# Mutating a nanobody against a Parcubacteria DUF2007 domain-containing protein

The target is a DUF2007 domain-containing protein from the Parcubacteria group.

Target sequence: MSENNKDLVFLKNFATYNEAELEQDLLEKYCIKSVIQKGDIASIVDFVGHIGEANLLVTQKDYQKAKEILEIK

Starting nanobody, numbered sequentially along the chain: QVQLQESGGGLVQAGGSLRLSCTASGRTFSRLSMGWFRQAPGKEREFVATVDSLGIVTDYADSVKGRFTISRDNAKNTVYLQMNSLKPEDTAVYYCAADRSFGSRSPEEYDYWGQGTQVTVSS

Every structure and outcome here is a computed prediction, and none has been confirmed by experiment.

## p.Leu54Ala

With p.Leu54Ala in the nanobody's CDR2 loop, the modelled interface deteriorates. Leu54 rests against Lys33 and Val35 of the target, while the alanine variant cannot be placed reliably. A methyl group is probably too short to cover that valine and the hydrocarbon stem of the lysine.

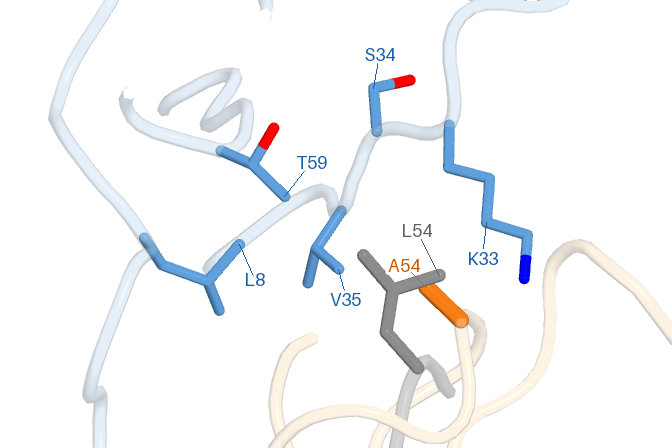
Position 54 with p.Leu54Ala, the old side chain in gray, the new one in orange, and target residues including Lys33 and Val35 in blue. Only one of the repeated predictions is pictured each time, with dashes for its possible hydrogen bonds; the text counts only contacts that most of the models share.

## p.Arg31Ser and p.Ser101Phe

The pair p.Arg31Ser (CDR1) and p.Ser101Phe (CDR3) ranks worse than the starting design. Arg31 lies against the target's Gln24 and forms salt bridges with Asp25 and Glu28, all on a helix, while Ser101 touches the target's Lys38. After the changes, the binding pose is uncertain. Removing a positive charge from an acidic patch is a plausible cause, but the bulky phenylalanine could also contribute.

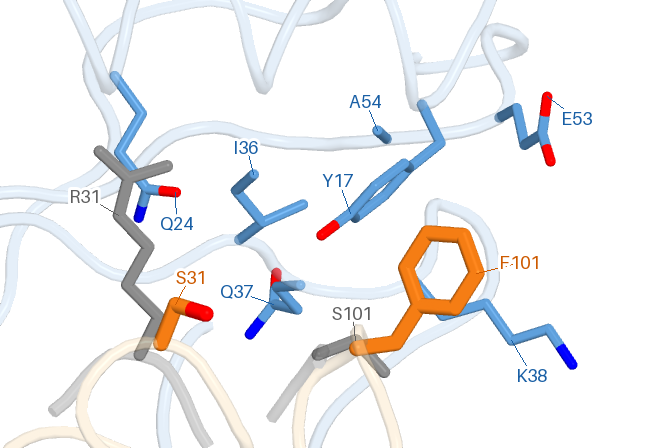
The mutations p.Arg31Ser and p.Ser101Phe, with target residues including Tyr17, Gln24 and Lys38.

## p.Arg100Lys

In CDR3, p.Arg100Lys is predicted to be roughly neutral and is not kept. Arg100 leans on the target's Tyr17, hydrogen-bonds to it through the backbone, and forms a salt bridge with the target's Glu21. Lysine retains only the backbone bond, which suggests that the arginine's side-chain contacts add little here.

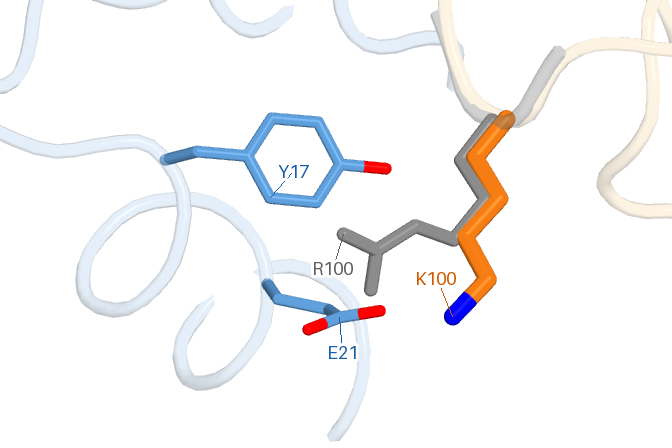
The mutation p.Arg100Lys beside the target's Tyr17 and Glu21.

## p.Arg31Tyr

The CDR1 mutation p.Arg31Tyr is predicted to be deleterious. Where arginine engages the target's Gln24, Asp25 and Glu28, tyrosine leaves the nanobody without a dependable pose. Tyrosine is large and can donate a hydrogen bond, but it has no positive charge, which is probably what these acidic residues call for.

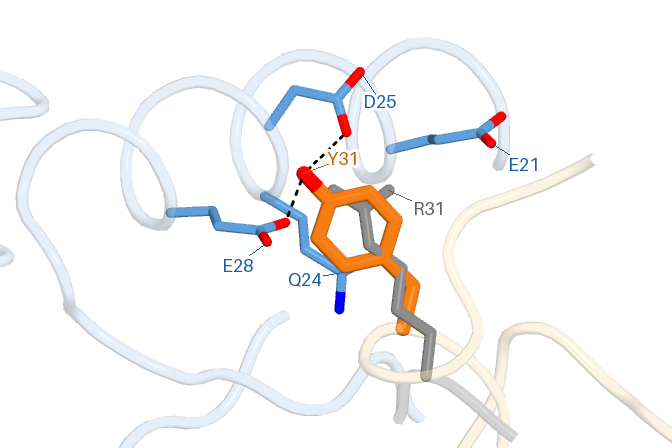
The mutation p.Arg31Tyr with the target's Glu21, Gln24, Asp25 and Glu28.

## p.Leu54Tyr

A variant carrying p.Leu54Tyr in CDR2 ranks worse. Leucine's contacts with the target's Lys33 and Val35 give way to an unresolved binding mode. Since alanine also does poorly, the site seems sensitive to shape, and a flat, rigid ring may fit less well than a branched aliphatic chain.

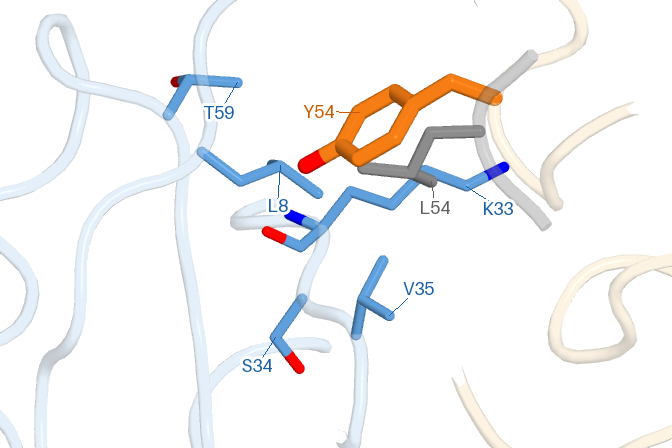
The mutation p.Leu54Tyr with target residues including Lys33, Ser34 and Val35.

## p.Asp52Tyr

The modelled interface deteriorates when CDR2 takes p.Asp52Tyr. Asp52 only grazes the target's Leu8 and Val35, and the tyrosine variant has no trustworthy placement. Such light contacts do not explain the loss. The ring might crowd the interface, or the aspartate might help shape its own loop.

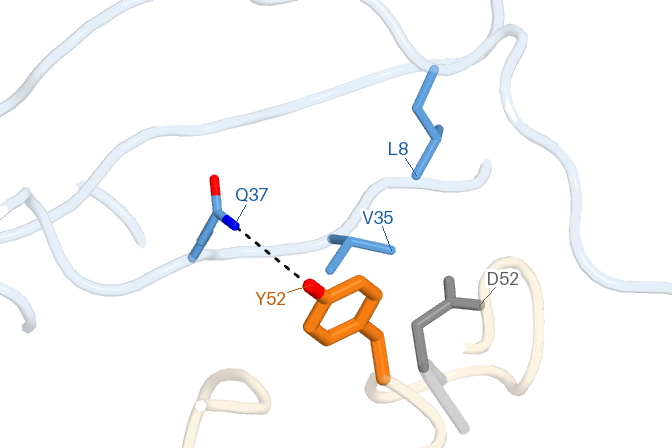
The mutation p.Asp52Tyr near the target's Leu8, Val35 and Gln37.

## p.Arg31Tyr and p.Val57Lys

Together, p.Arg31Tyr in CDR1 and p.Val57Lys in CDR2 rank worse. The original arginine pairs with the target's Asp25 and Glu28, and the valine meets its Ile44, but the variant finds no convincing pose. Because p.Arg31Tyr is unfavorable alone, this says little about lysine at position 57.

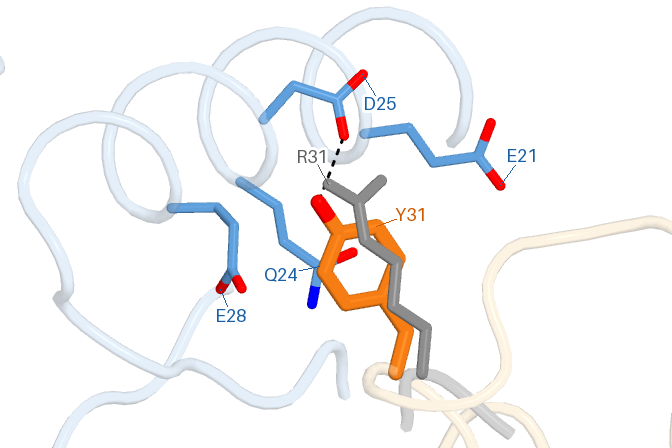
The p.Arg31Tyr mutation of this pair, with the target's Glu21, Gln24, Asp25 and Glu28.

## p.Leu54Asn

The prediction for p.Leu54Asn in CDR2 is deleterious. The leucine that covers the target's Lys33 and Val35 is gone, and the pose becomes unreliable. Asparagine is close to leucine in shape but polar. Taken with alanine and tyrosine, it suggests that the site needs both a hydrophobic surface and about the size of leucine.

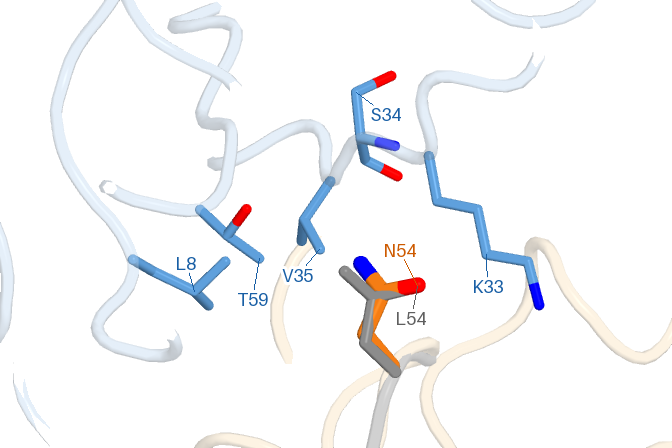
The p.Leu54Asn variant laid onto the earlier design's pose, with target residues including Lys33 and Val35.

## p.Ser53Ala

With p.Ser53Ala in CDR2, the ranking is about the same, so the starting design remains the best design so far. Serine brushes the target's Ser34 and Val35, and alanine brushes only Val35. Elsewhere, the nanobody's Asp99 loses its salt bridge to Lys38, and its Arg100 no longer leans on Tyr17. Neither these contacts nor the serine hydroxyl appears decisive.

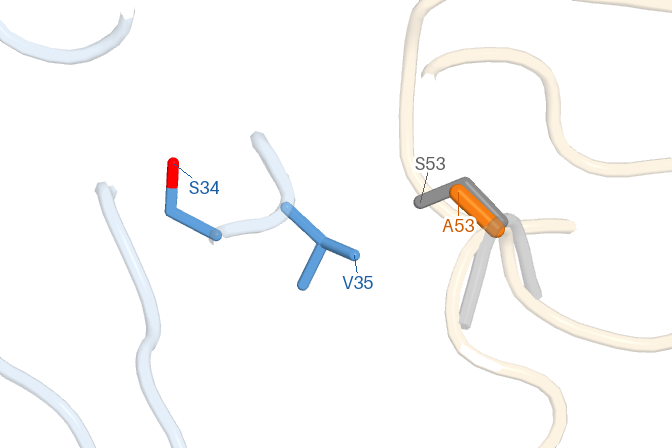
The mutation p.Ser53Ala next to the target's Ser34 and Val35.

## p.Ile56Leu and p.Glu109Gly

Combining p.Ile56Leu in CDR2 with p.Glu109Gly in CDR3 improves the modelled interface, and this variant becomes the best design so far. Leucine sits against the target's Lys6 and Leu8, just as isoleucine does. Glycine gives up the glutamate's salt bridge to the target's Lys38 and makes only glancing contact with its Ile41.

The contacts offer no clear explanation. Leucine may fit its patch more comfortably, or glycine may let CDR3 settle differently. Neither mutation is tested alone, so the credit belongs to the pair.

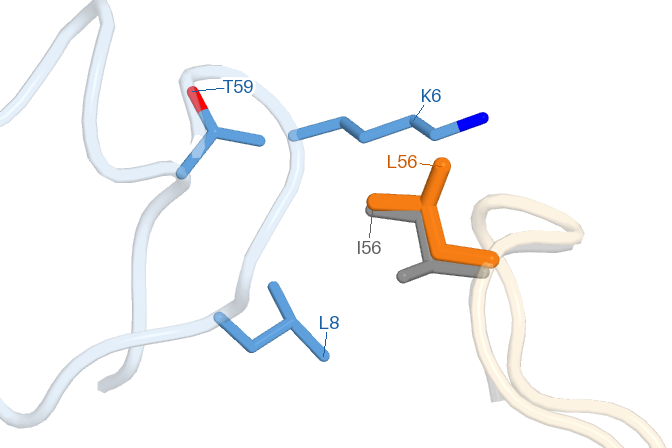
The p.Ile56Leu mutation of this pair, with the target's Lys6, Leu8 and Thr59.

## p.Ser53Gln

Adding p.Ser53Gln to CDR2 is predicted to be deleterious relative to the best design so far. Serine sits lightly by the target's Ser34 and Val35, whereas glutamine leaves the pose in doubt. Given that alanine is tolerated, the longer side chain probably lacks room beside this strand.

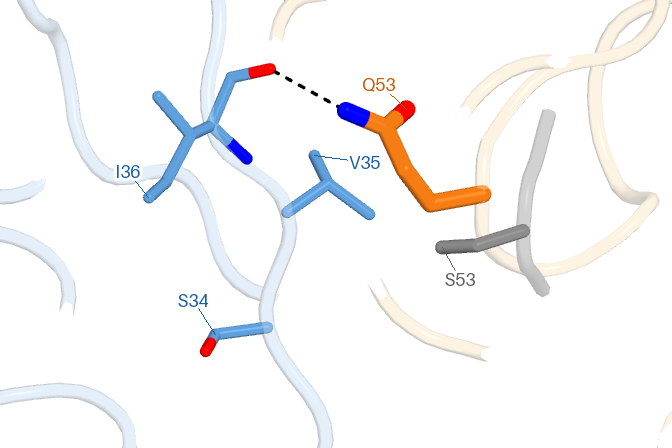
The mutation p.Ser53Gln with the target's Ser34, Val35 and Ile36.

## p.Ser53Thr

At the same CDR2 position, p.Ser53Thr leaves the ranking essentially unchanged and is not carried forward. Threonine turns serine's faint contact into a hydrogen bond with the backbone of the target's Ser34, while the nanobody's Ser101 loses contact with Lys38. Position 53 appears to accept small residues generally, and a new hydrogen bond does not guarantee a better design.

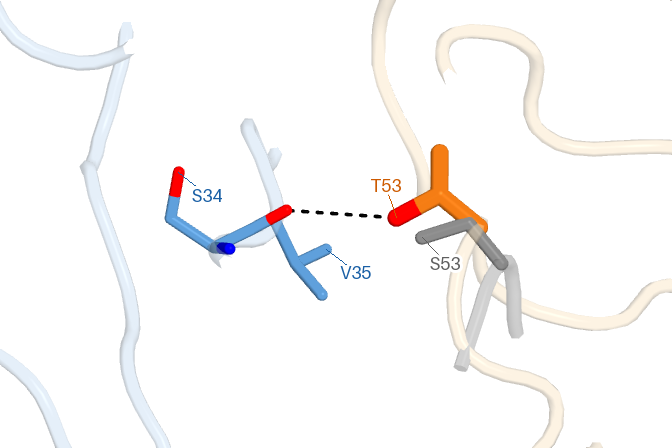
The mutation p.Ser53Thr beside the target's Ser34 and Val35.

## p.Val57Ser

The CDR2 mutation p.Val57Ser ranks better and joins p.Ile56Leu and p.Glu109Gly in the best design so far. Valine nestles against the target's Ile44 and Val45, while serine leaves them and just skims Leu8. In CDR1, the nanobody's Arg27 gains a salt bridge with the target's Glu21.

Giving up hydrophobic contact is not an obvious route to improvement. One possibility is that the smaller residue lets the nanobody adjust its position, helping contacts elsewhere.

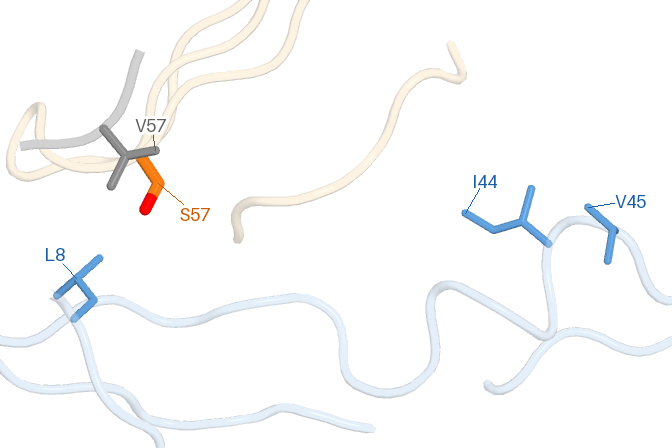
The mutation p.Val57Ser with the target's Leu8, Ile44 and Val45.

## p.Ser101Met

In CDR3, p.Ser101Met is predicted to be beneficial, and it is added to the best design so far. By this stage Ser101 touches the target's Tyr17 and Ile36 and hydrogen-bonds to Lys38. Methionine gives up the hydrogen bond but lies against all of these residues and reaches Gln37 and Ala54 as well. Its flexible, nonpolar chain probably fills space between helix and strands that serine leaves open.

The nanobody's arginines also change partners. Arg31 gains a salt bridge to the target's Glu21, Arg27 and Arg100 lose theirs, and Arg100 loses a hydrogen bond to the target's Asn18.

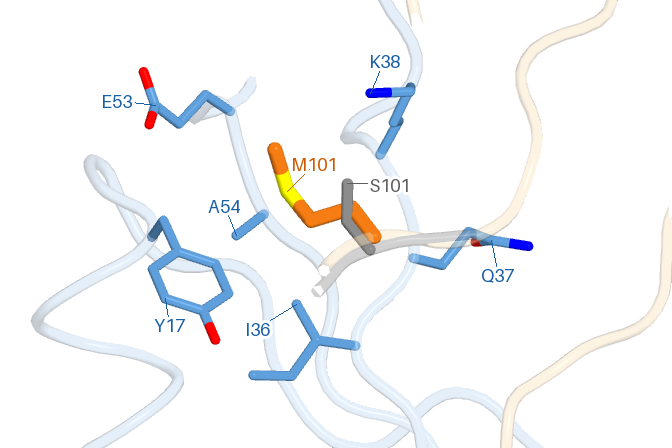
The mutation p.Ser101Met among target residues including Tyr17, Ile36, Gln37, Lys38 and Ala54.

## p.Arg31Tyr in the updated design

On this background, p.Arg31Tyr in CDR1 ranks far worse than the best design so far. Arg31 now bridges to the target's Glu21, Asp25 and Glu28 and rests on Gln24. With tyrosine, no reliable pose emerges. The gains elsewhere do not compensate, which again points to charge pairing with this helix.

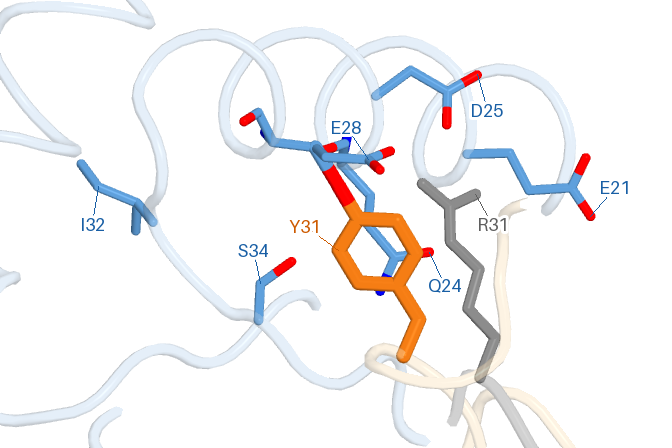
The mutation p.Arg31Tyr with target residues including Glu21, Gln24, Asp25 and Glu28.

## p.Leu54Tyr and p.Asp99Phe

With p.Leu54Tyr in CDR2 and p.Asp99Phe in CDR3, the modelled interface deteriorates sharply. Tyrosine keeps leucine's contacts with the target's Lys33 and Ser34 but loses Val35, which the nanobody's Phe102 now touches. Phe99 finds no consistent partner in place of the aspartate's salt bridge to the target's Lys38, and the nanobody's Ser104 and Gly109 also let go of that lysine.

Both mutations could contribute. Tyrosine at position 54 is unfavorable alone in the starting design, and the phenylalanine's share cannot be separated out.

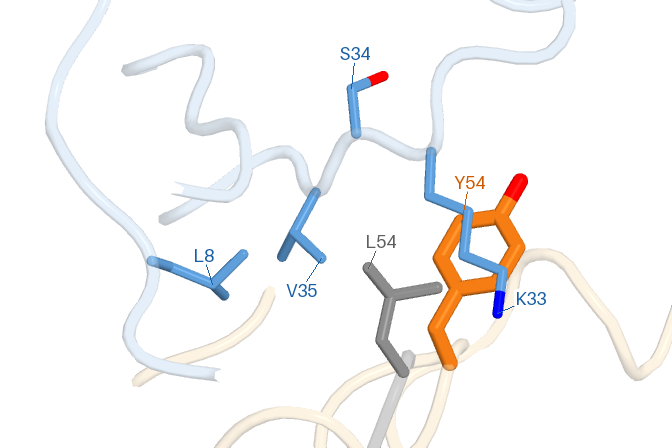
The p.Leu54Tyr mutation of this pair, with the target's Leu8, Lys33, Ser34 and Val35.

## The final design

The overall best design carries p.Ile56Leu, p.Val57Ser, p.Ser101Met and p.Glu109Gly. It ranks far better than the starting nanobody, and its predicted interface is moderately confident.

Final sequence: QVQLQESGGGLVQAGGSLRLSCTASGRTFSRLSMGWFRQAPGKEREFVATVDSLGLSTDYADSVKGRFTISRDNAKNTVYLQMNSLKPEDTAVYYCAADRMFGSRSPEGYDYWGQGTQVTVSS

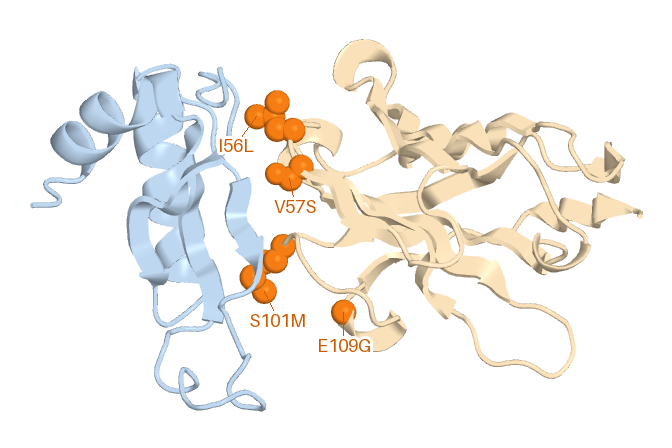
The whole final complex, with the target in pale blue, the nanobody in pale orange, and side chains that differ from the start as orange spheres.

## What this target wants from a binder

The predictions favor a positive charge facing the target's acidic helix, supplied by the nanobody's Arg31 against Glu21, Asp25 and Glu28. They favor a medium-sized aliphatic residue, leucine, at nanobody position 54 over the target's Lys33, Ser34 and Val35. At position 101 they prefer methionine to serine, reaching between the target's Tyr17 and the strand residues Ile36 to Lys38 and Ala54.

In the final model, the nanobody's Phe102 forms backbone hydrogen bonds with the target's Ile36 and Lys38. That lysine also meets Asp99 through a salt bridge, Ser104 through close contact and Gly109 through a backbone hydrogen bond, although the separate value of these contacts is untested. Leu56, against the target's Lys6 and Leu8, is favored as a pair with Gly109.

Elsewhere on the nanobody, the predictions prefer serine to valine at 57, accept serine, alanine or threonine at 53, and tolerate lysine in place of arginine at 100. They argue against giving up the charge at 31, putting alanine, asparagine or tyrosine at 54, and adding bulk with tyrosine at 52 or glutamine at 53.